Mutational analysis of a minibinder against proteasome assembly chaperone 3

The target was proteasome assembly chaperone 3 from a Candidatus Lokiarchaeota archaeon.

Target sequence: MKEIITKIFEFEDFSIFLKLFQLHKSHLLLLSDKEDMGIGEVTLSSPTTIEGLKANSSTYNLFGMHHNTLNSIIAKRAAHLCQTPVLTLVFLAHQIEDQEVIKTIVNFLNQVMKKDPKNK

Starting binder: SNAADVKALRSILKNAREIAEANKGKKLSKKLKQNIRMIINFFKQEIPGVDDKELKKLMKQIVSTLEGML

Predicted starting complex, target first:
Amino acid sequence: MKEIITKIFEFEDFSIFLKLFQLHKSHLLLLSDKEDMGIGEVTLSSPTTIEGLKANSSTYNLFGMHHNTLNSIIAKRAAHLCQTPVLTLVFLAHQIEDQEVIKTIVNFLNQVMKKDPKNK
Amino acid sequence: SNAADVKALRSILKNAREIAEANKGKKLSKKLKQNIRMIINFFKQEIPGVDDKELKKLMKQIVSTLEGML
Repeated sequence: MKEIITKIFEFEDFSIFLKLFQLHKSHLLLLSDKEDMGIGEVTLSSPTTIEGLKANSSTYNLFGMHHNTLNSIIAKRAAHLCQTPVLTLVFLAHQIEDQEVIKTIVNFLNQVMKKDPKNK
Repeated sequence: SNAADVKALRSILKNAREIAEANKGKKLSKKLKQNIRMIINFFKQEIPGVDDKELKKLMKQIVSTLEGML
């Protein structure tokens, strides 16, 4: 198990902590507005092996956490970029504006994981 | 590197224990059971590839805690 990404997103009223761990066959993605990570909501996503098909995901709320398309979008994007199953754990205490936060996180993941042999 | 990994799994284990306690004595829905099994299977598939004994122990404890809910 190896931490391969750690990022703090600073917003006006809160911060988002993101960590990505590489496992042997999969990845573990943690996302929280607290430094102490938790389960909150759980999403398991898988990339498709068939070109042109969308990544699959299953989102489950274990703690009655509130939300929202954020979990599904981030988990599917992570599975696509990692090309492995991703278990995504989201623990949010703040009410978060989905569009701005999602866009910021997705853009970051695209930048750090889309880095191929130079100029891709 | 090991310290961050251990901290992450300890936080997950703490939350798994909280989930188990919150659902103690409750009959779980079929959908909820299926989702718990998916998390269990995710960790079970990873455990053999983990060399660090503390990380492997923590993953096993997460699995055992969630299995106790089924």

All structures and binding outcomes are predictions drawn from modeled interfaces, not measurements.

In trial 1, the binder mutation E46D was predicted to be unfavorable. E46, in helix 2, had packed against target loop residues L23, H24 and K25 and hydrogen-bonded to the H24–S26 backbone and the S26 side chain. Aspartate lost the H24 and K25 packing and the S26 backbone bond, suggesting that it was too short to engage the loop fully.

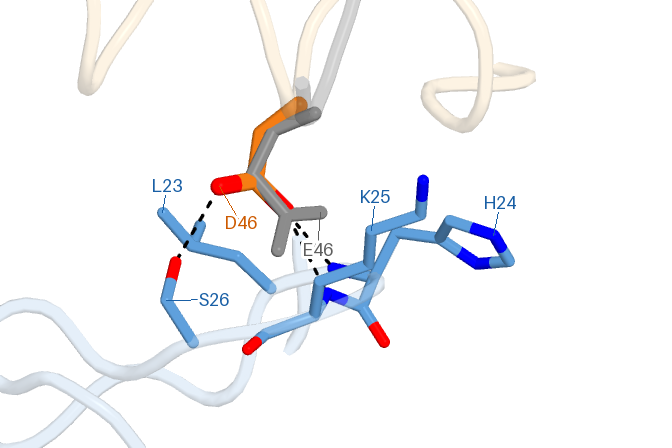
E46D beside target L23–S26, with the old side chain gray, the new one orange and target residues blue. These views use one predicted model apiece and draw its polar contacts as dashes; only those that persist from model to model count as bonds in the text.

In trial 2, L9W, N15S and E46W together reduced predicted binding. In helix 1, L9 had contacted target M1, and N15 target G38 and I39. Tryptophan at 46 could not reproduce glutamate's hydrogen bonding, but the variant had no reliable pose and the cause remained unresolved.

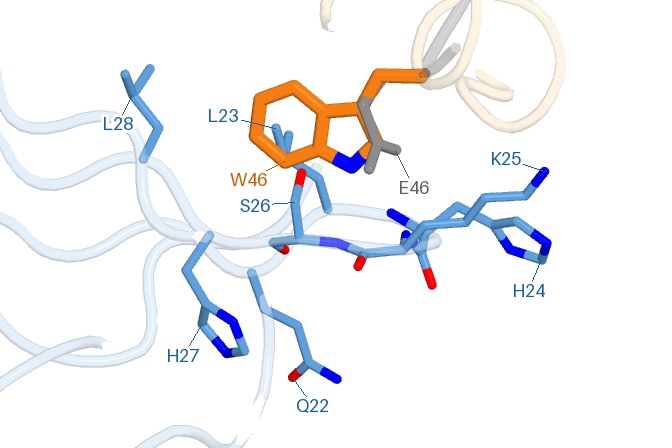
E46W near target Q22–L28, with the variant laid onto the earlier pose.

Carrying A8L in trial 3, the binder was predicted to bind far worse than the current lead, still the starting design. A8 in helix 1 had rested against target F21. The variant could not be placed confidently, possibly because leucine needed more room than this contact allowed.

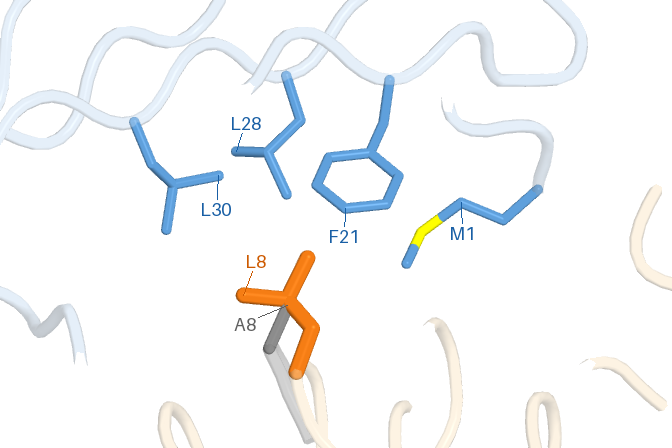
A8L with target M1, F21, L28 and L30.

In trial 4, K7L, N35H and E46D weakened predicted binding. K7 had made no stable contact, while N35 in helix 2 had packed against target Y60. No dependable pose emerged. E46D had been detrimental alone, so the result said little about the other two mutations.

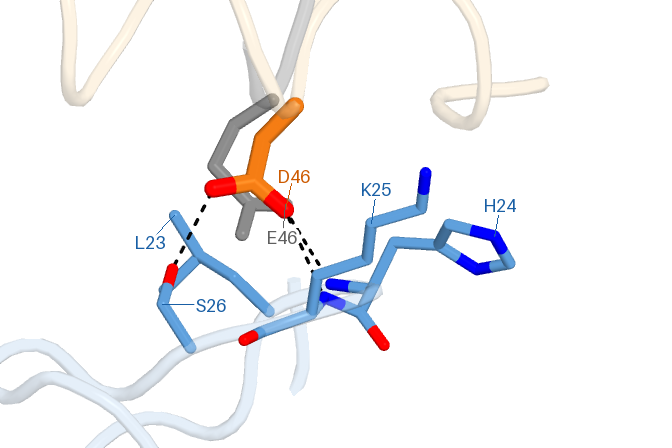
E46D with target L23, H24, K25 and S26.

In trial 5, the G49Y variant's predicted grip on the target was tighter than before. Glycine at this helix 2 position had only grazed target H24, whereas tyrosine packed against H24 and K25, probably covering more of the loop held by E46. Binder S11 also gained packing with target M37. This variant became the current lead.

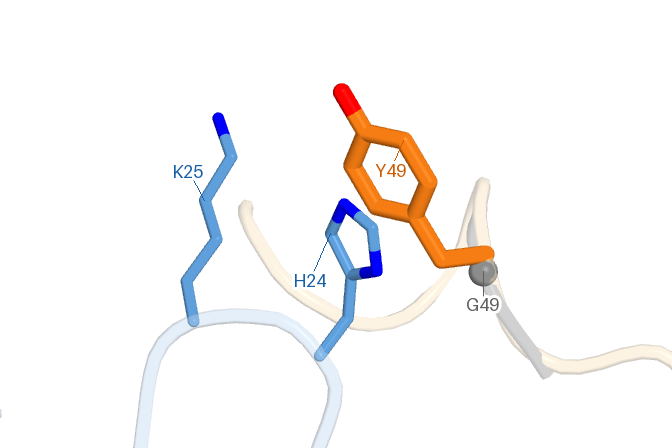
G49Y beside target H24 and K25.

In trial 6, S11A, F43L and Y49F were predicted to be strongly unfavorable. The original side chains had contacted target M37, L87 and the H24–K25 pair, respectively. The mutations removed two hydroxyl groups and an aromatic ring, but without a trustworthy pose their effects could not be separated.

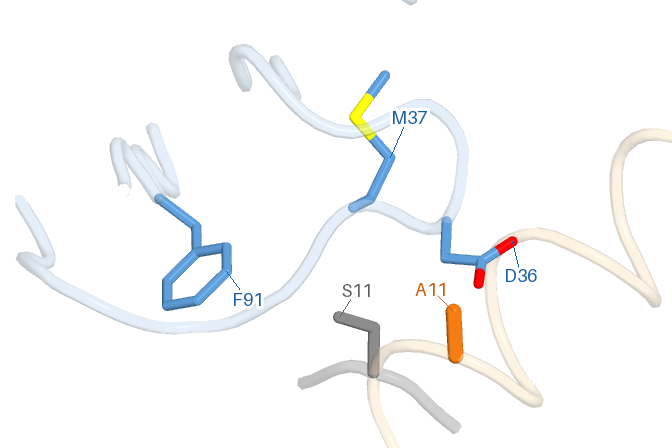
S11A with target D36, M37 and F91.

In trial 7, L32M left predicted binding about the same. In helix 2, leucine had packed against target F63, and methionine reached both L62 and F63. This hydrophobic patch appeared to accept either side chain, and the mutation was not kept.

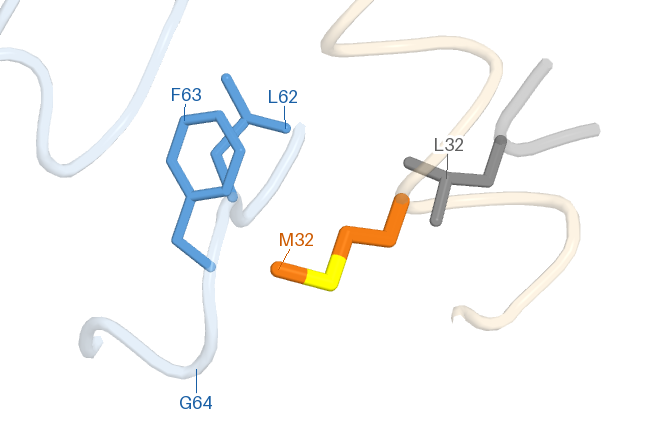
L32M near target L62, F63 and G64.

Carrying N15S in trial 8, the binder was predicted to bind like the current lead. N15 had only brushed the target in that model, whereas serine packed against target G38 and I39 and hydrogen-bonded to the I39 backbone. Asparagine had made those same contacts in the starting design, suggesting that either polar residue could serve. The lead was unchanged.

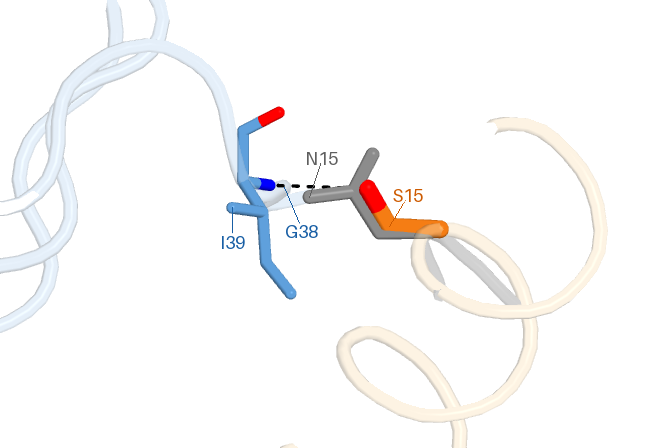
N15S with target G38 and I39, with the old binder laid onto the new pose.

In trial 9, N35A strengthened predicted binding and was carried forward. Both side chains packed against target L62, but binder M38 gained contact with target V42, and binder I39 with target I39. A small nonpolar residue may have let helix 2 settle closer to this hydrophobic surface.

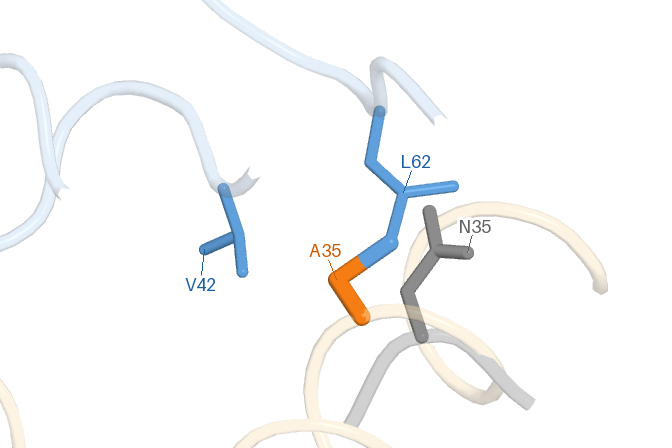
N35A with target V42 and L62, with the old binder laid onto the new pose.

In trial 10, the variant with A8G, I12M and E46D had a much looser predicted grip. Glycine lost the contact with target F21. Methionine at 12, in helix 1, kept target L89 but exchanged target I39 for L28 and L30. D46 retained only L23 packing and an S26 hydrogen bond, while binder D5 and Y49 lost target M1 and K25, respectively. With losses on both helices, no single mutation could be blamed.

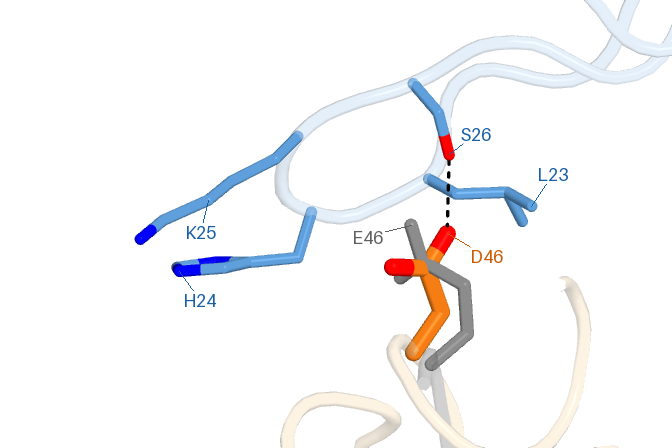
E46D next to target L23–S26.

In trial 11, Q34K had essentially no predicted effect. Glutamine at this helix 2 position had lacked a persistent contact, whereas lysine packed against and hydrogen-bonded to target Y60. The new contacts brought no evident benefit, and Q34 was retained.

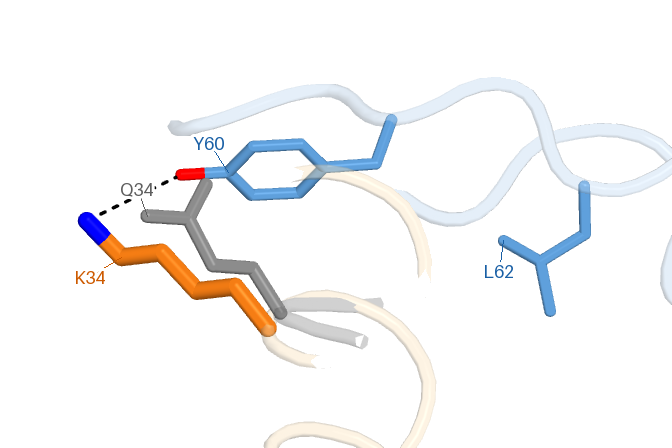
Q34K with target Y60 and L62.

In trial 12, A8L, A16L and F42Y sharply reduced predicted binding. L8 reached target L30 and M37 as well as F21, while L16 lost alanine's marginal contact with target I39. In helix 2, F42 had packed against target L23, S26, H27, L28 and L87; tyrosine added hydrogen bonds but lost the H27 and L28 packing. The pose shifted, bringing binder D5 near the like-charged target E3 and separating binder I12 and I19 from target L89 and I39, respectively. A8L was a plausible contributor, given its effect alone.

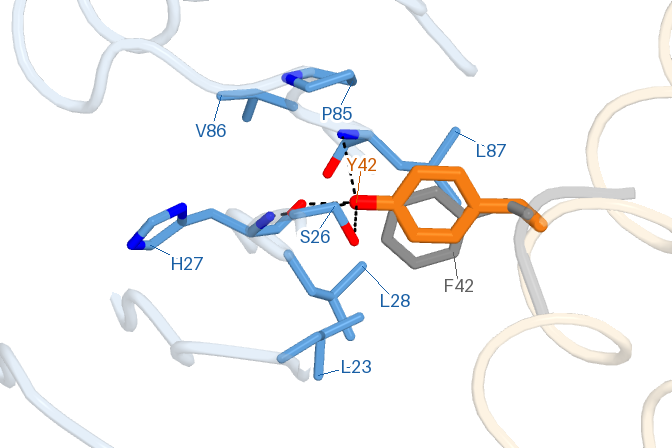
F42Y among target L23, S26, H27, L28 and L87.

Carrying A4S, K31Q and L32M in trial 13, the binder was predicted to bind better than the current lead. Serine in helix 1 replaced alanine's packing against target E3 with a hydrogen bond. Q31 reached target Y60, where lysine had made no lasting contact, and M32 packed against target L62, which leucine had only grazed. Binder M59 in helix 3 also gained target M1. All three mutations were kept, although L32M alone had been neutral and none could be credited individually.

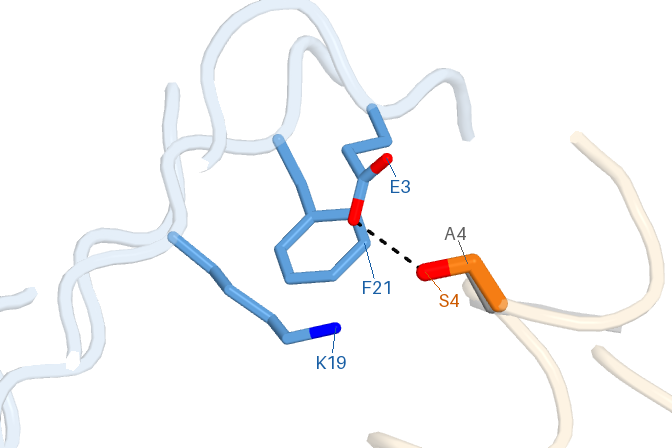
A4S with target E3, K19 and F21.

In trial 14, A35L greatly weakened predicted binding. Leucine contacted the same target residues as alanine, V42, Y60 and L62, but binder Q31 lost target Y60 and binder F42 lost target L28. The extra bulk probably displaced helix 2, suggesting that small size mattered here more than hydrophobicity.

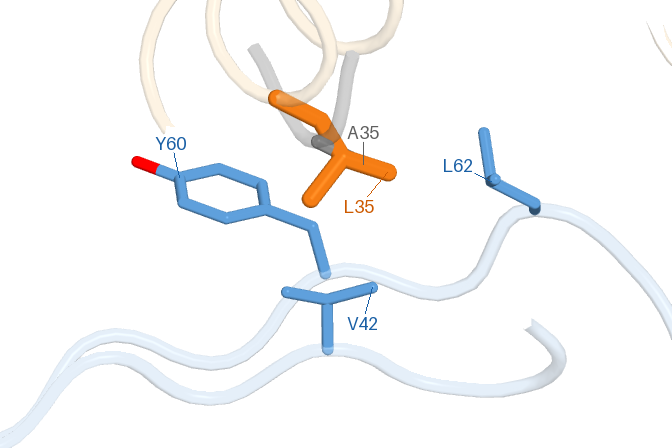
A35L against target V42, Y60 and L62.

In trial 15, the variant with D5E, I39R and E46L had a far looser predicted grip. Binder D5 had contacted target M1, E3 and F21, and binder I39 had packed against target I39, V42 and L89. No confident pose was obtained. Placing a charge in that hydrophobic patch and removing the hydrogen bonds of E46 were both plausible causes.

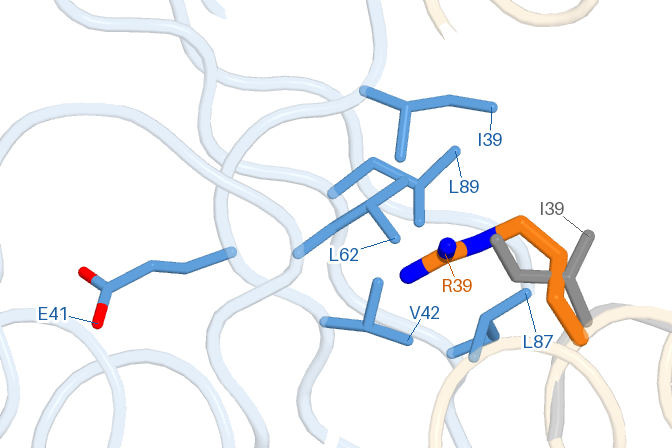
Binder I39R near target I39, V42, L87 and L89, with the variant laid onto the earlier pose.

In trial 16, N15L, A35W and F42Y were predicted to be highly unfavorable. L15 lost target G38 and the hydrogen bond to the target I39 backbone. W35 exchanged target L62 for S58, and Y42 hydrogen-bonded to target S26 and H27 but lost packing with L23, H27 and L28. Binder D5 and S11 also lost bonds to the target backbone. Crowding at 35 fitted the A35L result but was not isolated.

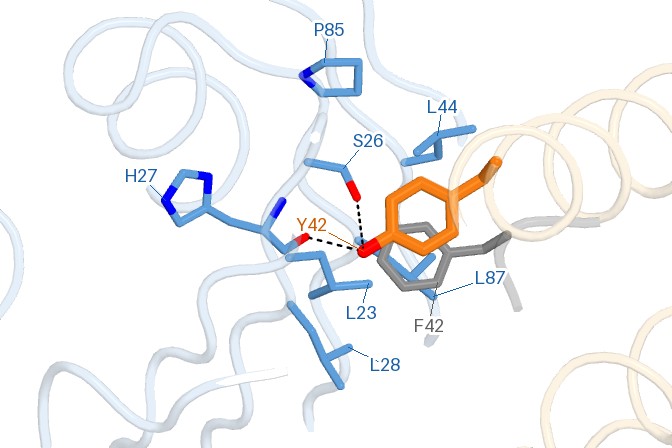
F42Y with target L23, S26, H27, L28, L44 and L87.

In trial 17, N15Y, A35L and I36V markedly reduced predicted binding. Y15 reached target F63 but gave up the bond to the target I39 backbone. L35 kept only target Y60, and the shorter V36 lost isoleucine's contact with target L62. A35L had caused a large decline alone and may have accounted for much of this one.

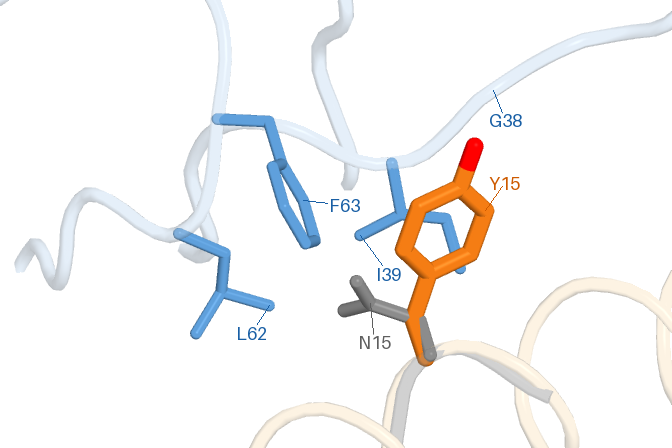
N15Y near target G38, I39, L62 and F63, with the old binder laid onto the new pose.

Carrying D5E, N15S and M38I in trial 18, the binder was predicted to bind better than the current lead, and all three were kept. The longer E5 added target K2 while preserving the M1 and F21 packing and the E3 backbone bond. S15 maintained asparagine's contacts. I38 kept target L44 and Y60 but lost V42 and T43. Binder S4 gained packing with target E3, while binder S11 lost its bond to the target M37 backbone. These mixed changes did not identify the source of the gain.

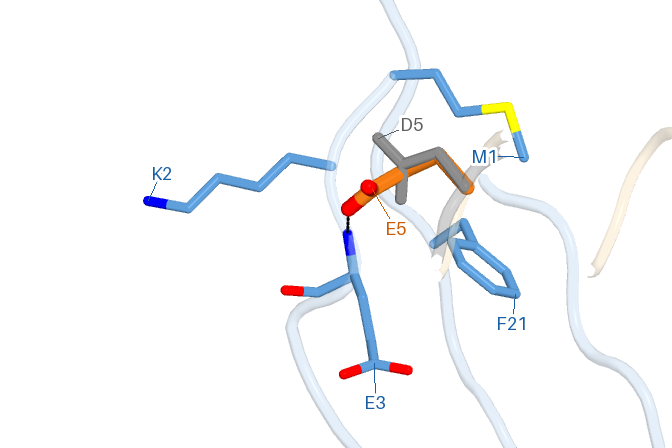
D5E with target M1, K2, E3 and F21.

This variant was the best design overall, with a confidently modeled interface and far better predicted binding than the start. It carried A4S, D5E, N15S, K31Q, L32M, N35A, M38I and G49Y.

Final binder: SNASEVKALRSILKSAREIAEANKGKKLSKQMKQAIRIIINFFKQEIPYVDDKELKKLMKQIVSTLEGML

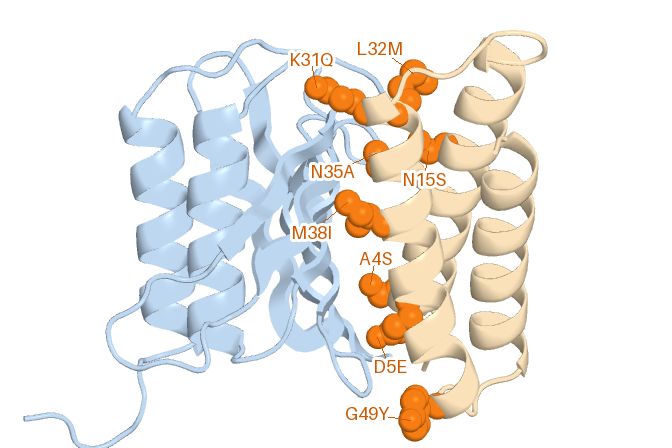
The final complex, with the target pale blue, the binder pale orange and side chains that differ from the start as orange spheres.

Overall, the predictions favored two helices fitted closely to a hydrophobic target surface, with polar contacts at its edges. Single mutations gave the firmest evidence, supporting alanine at binder position 8 against target F21, alanine at 35 against V42, Y60 and L62, glutamate at 46 for the H24–S26 loop, and tyrosine at 49 against H24 and K25. Binder I12, I39 and F42 supplied nonpolar packing against target L28, L30, I39, V42, L87 and L89, although their replacements were tested only in combination. Position 15 accepted asparagine or serine beside the target I39 backbone, and position 32 accepted leucine or methionine. S4 and E5 near the target's N-terminus, Q31 and I38 were favored only within groups of mutations. The predictions argued most clearly against adding bulk at 8 or 35 and shortening E46, and more tentatively against a charge at 39, a hydroxyl at 42 or a large side chain at 15.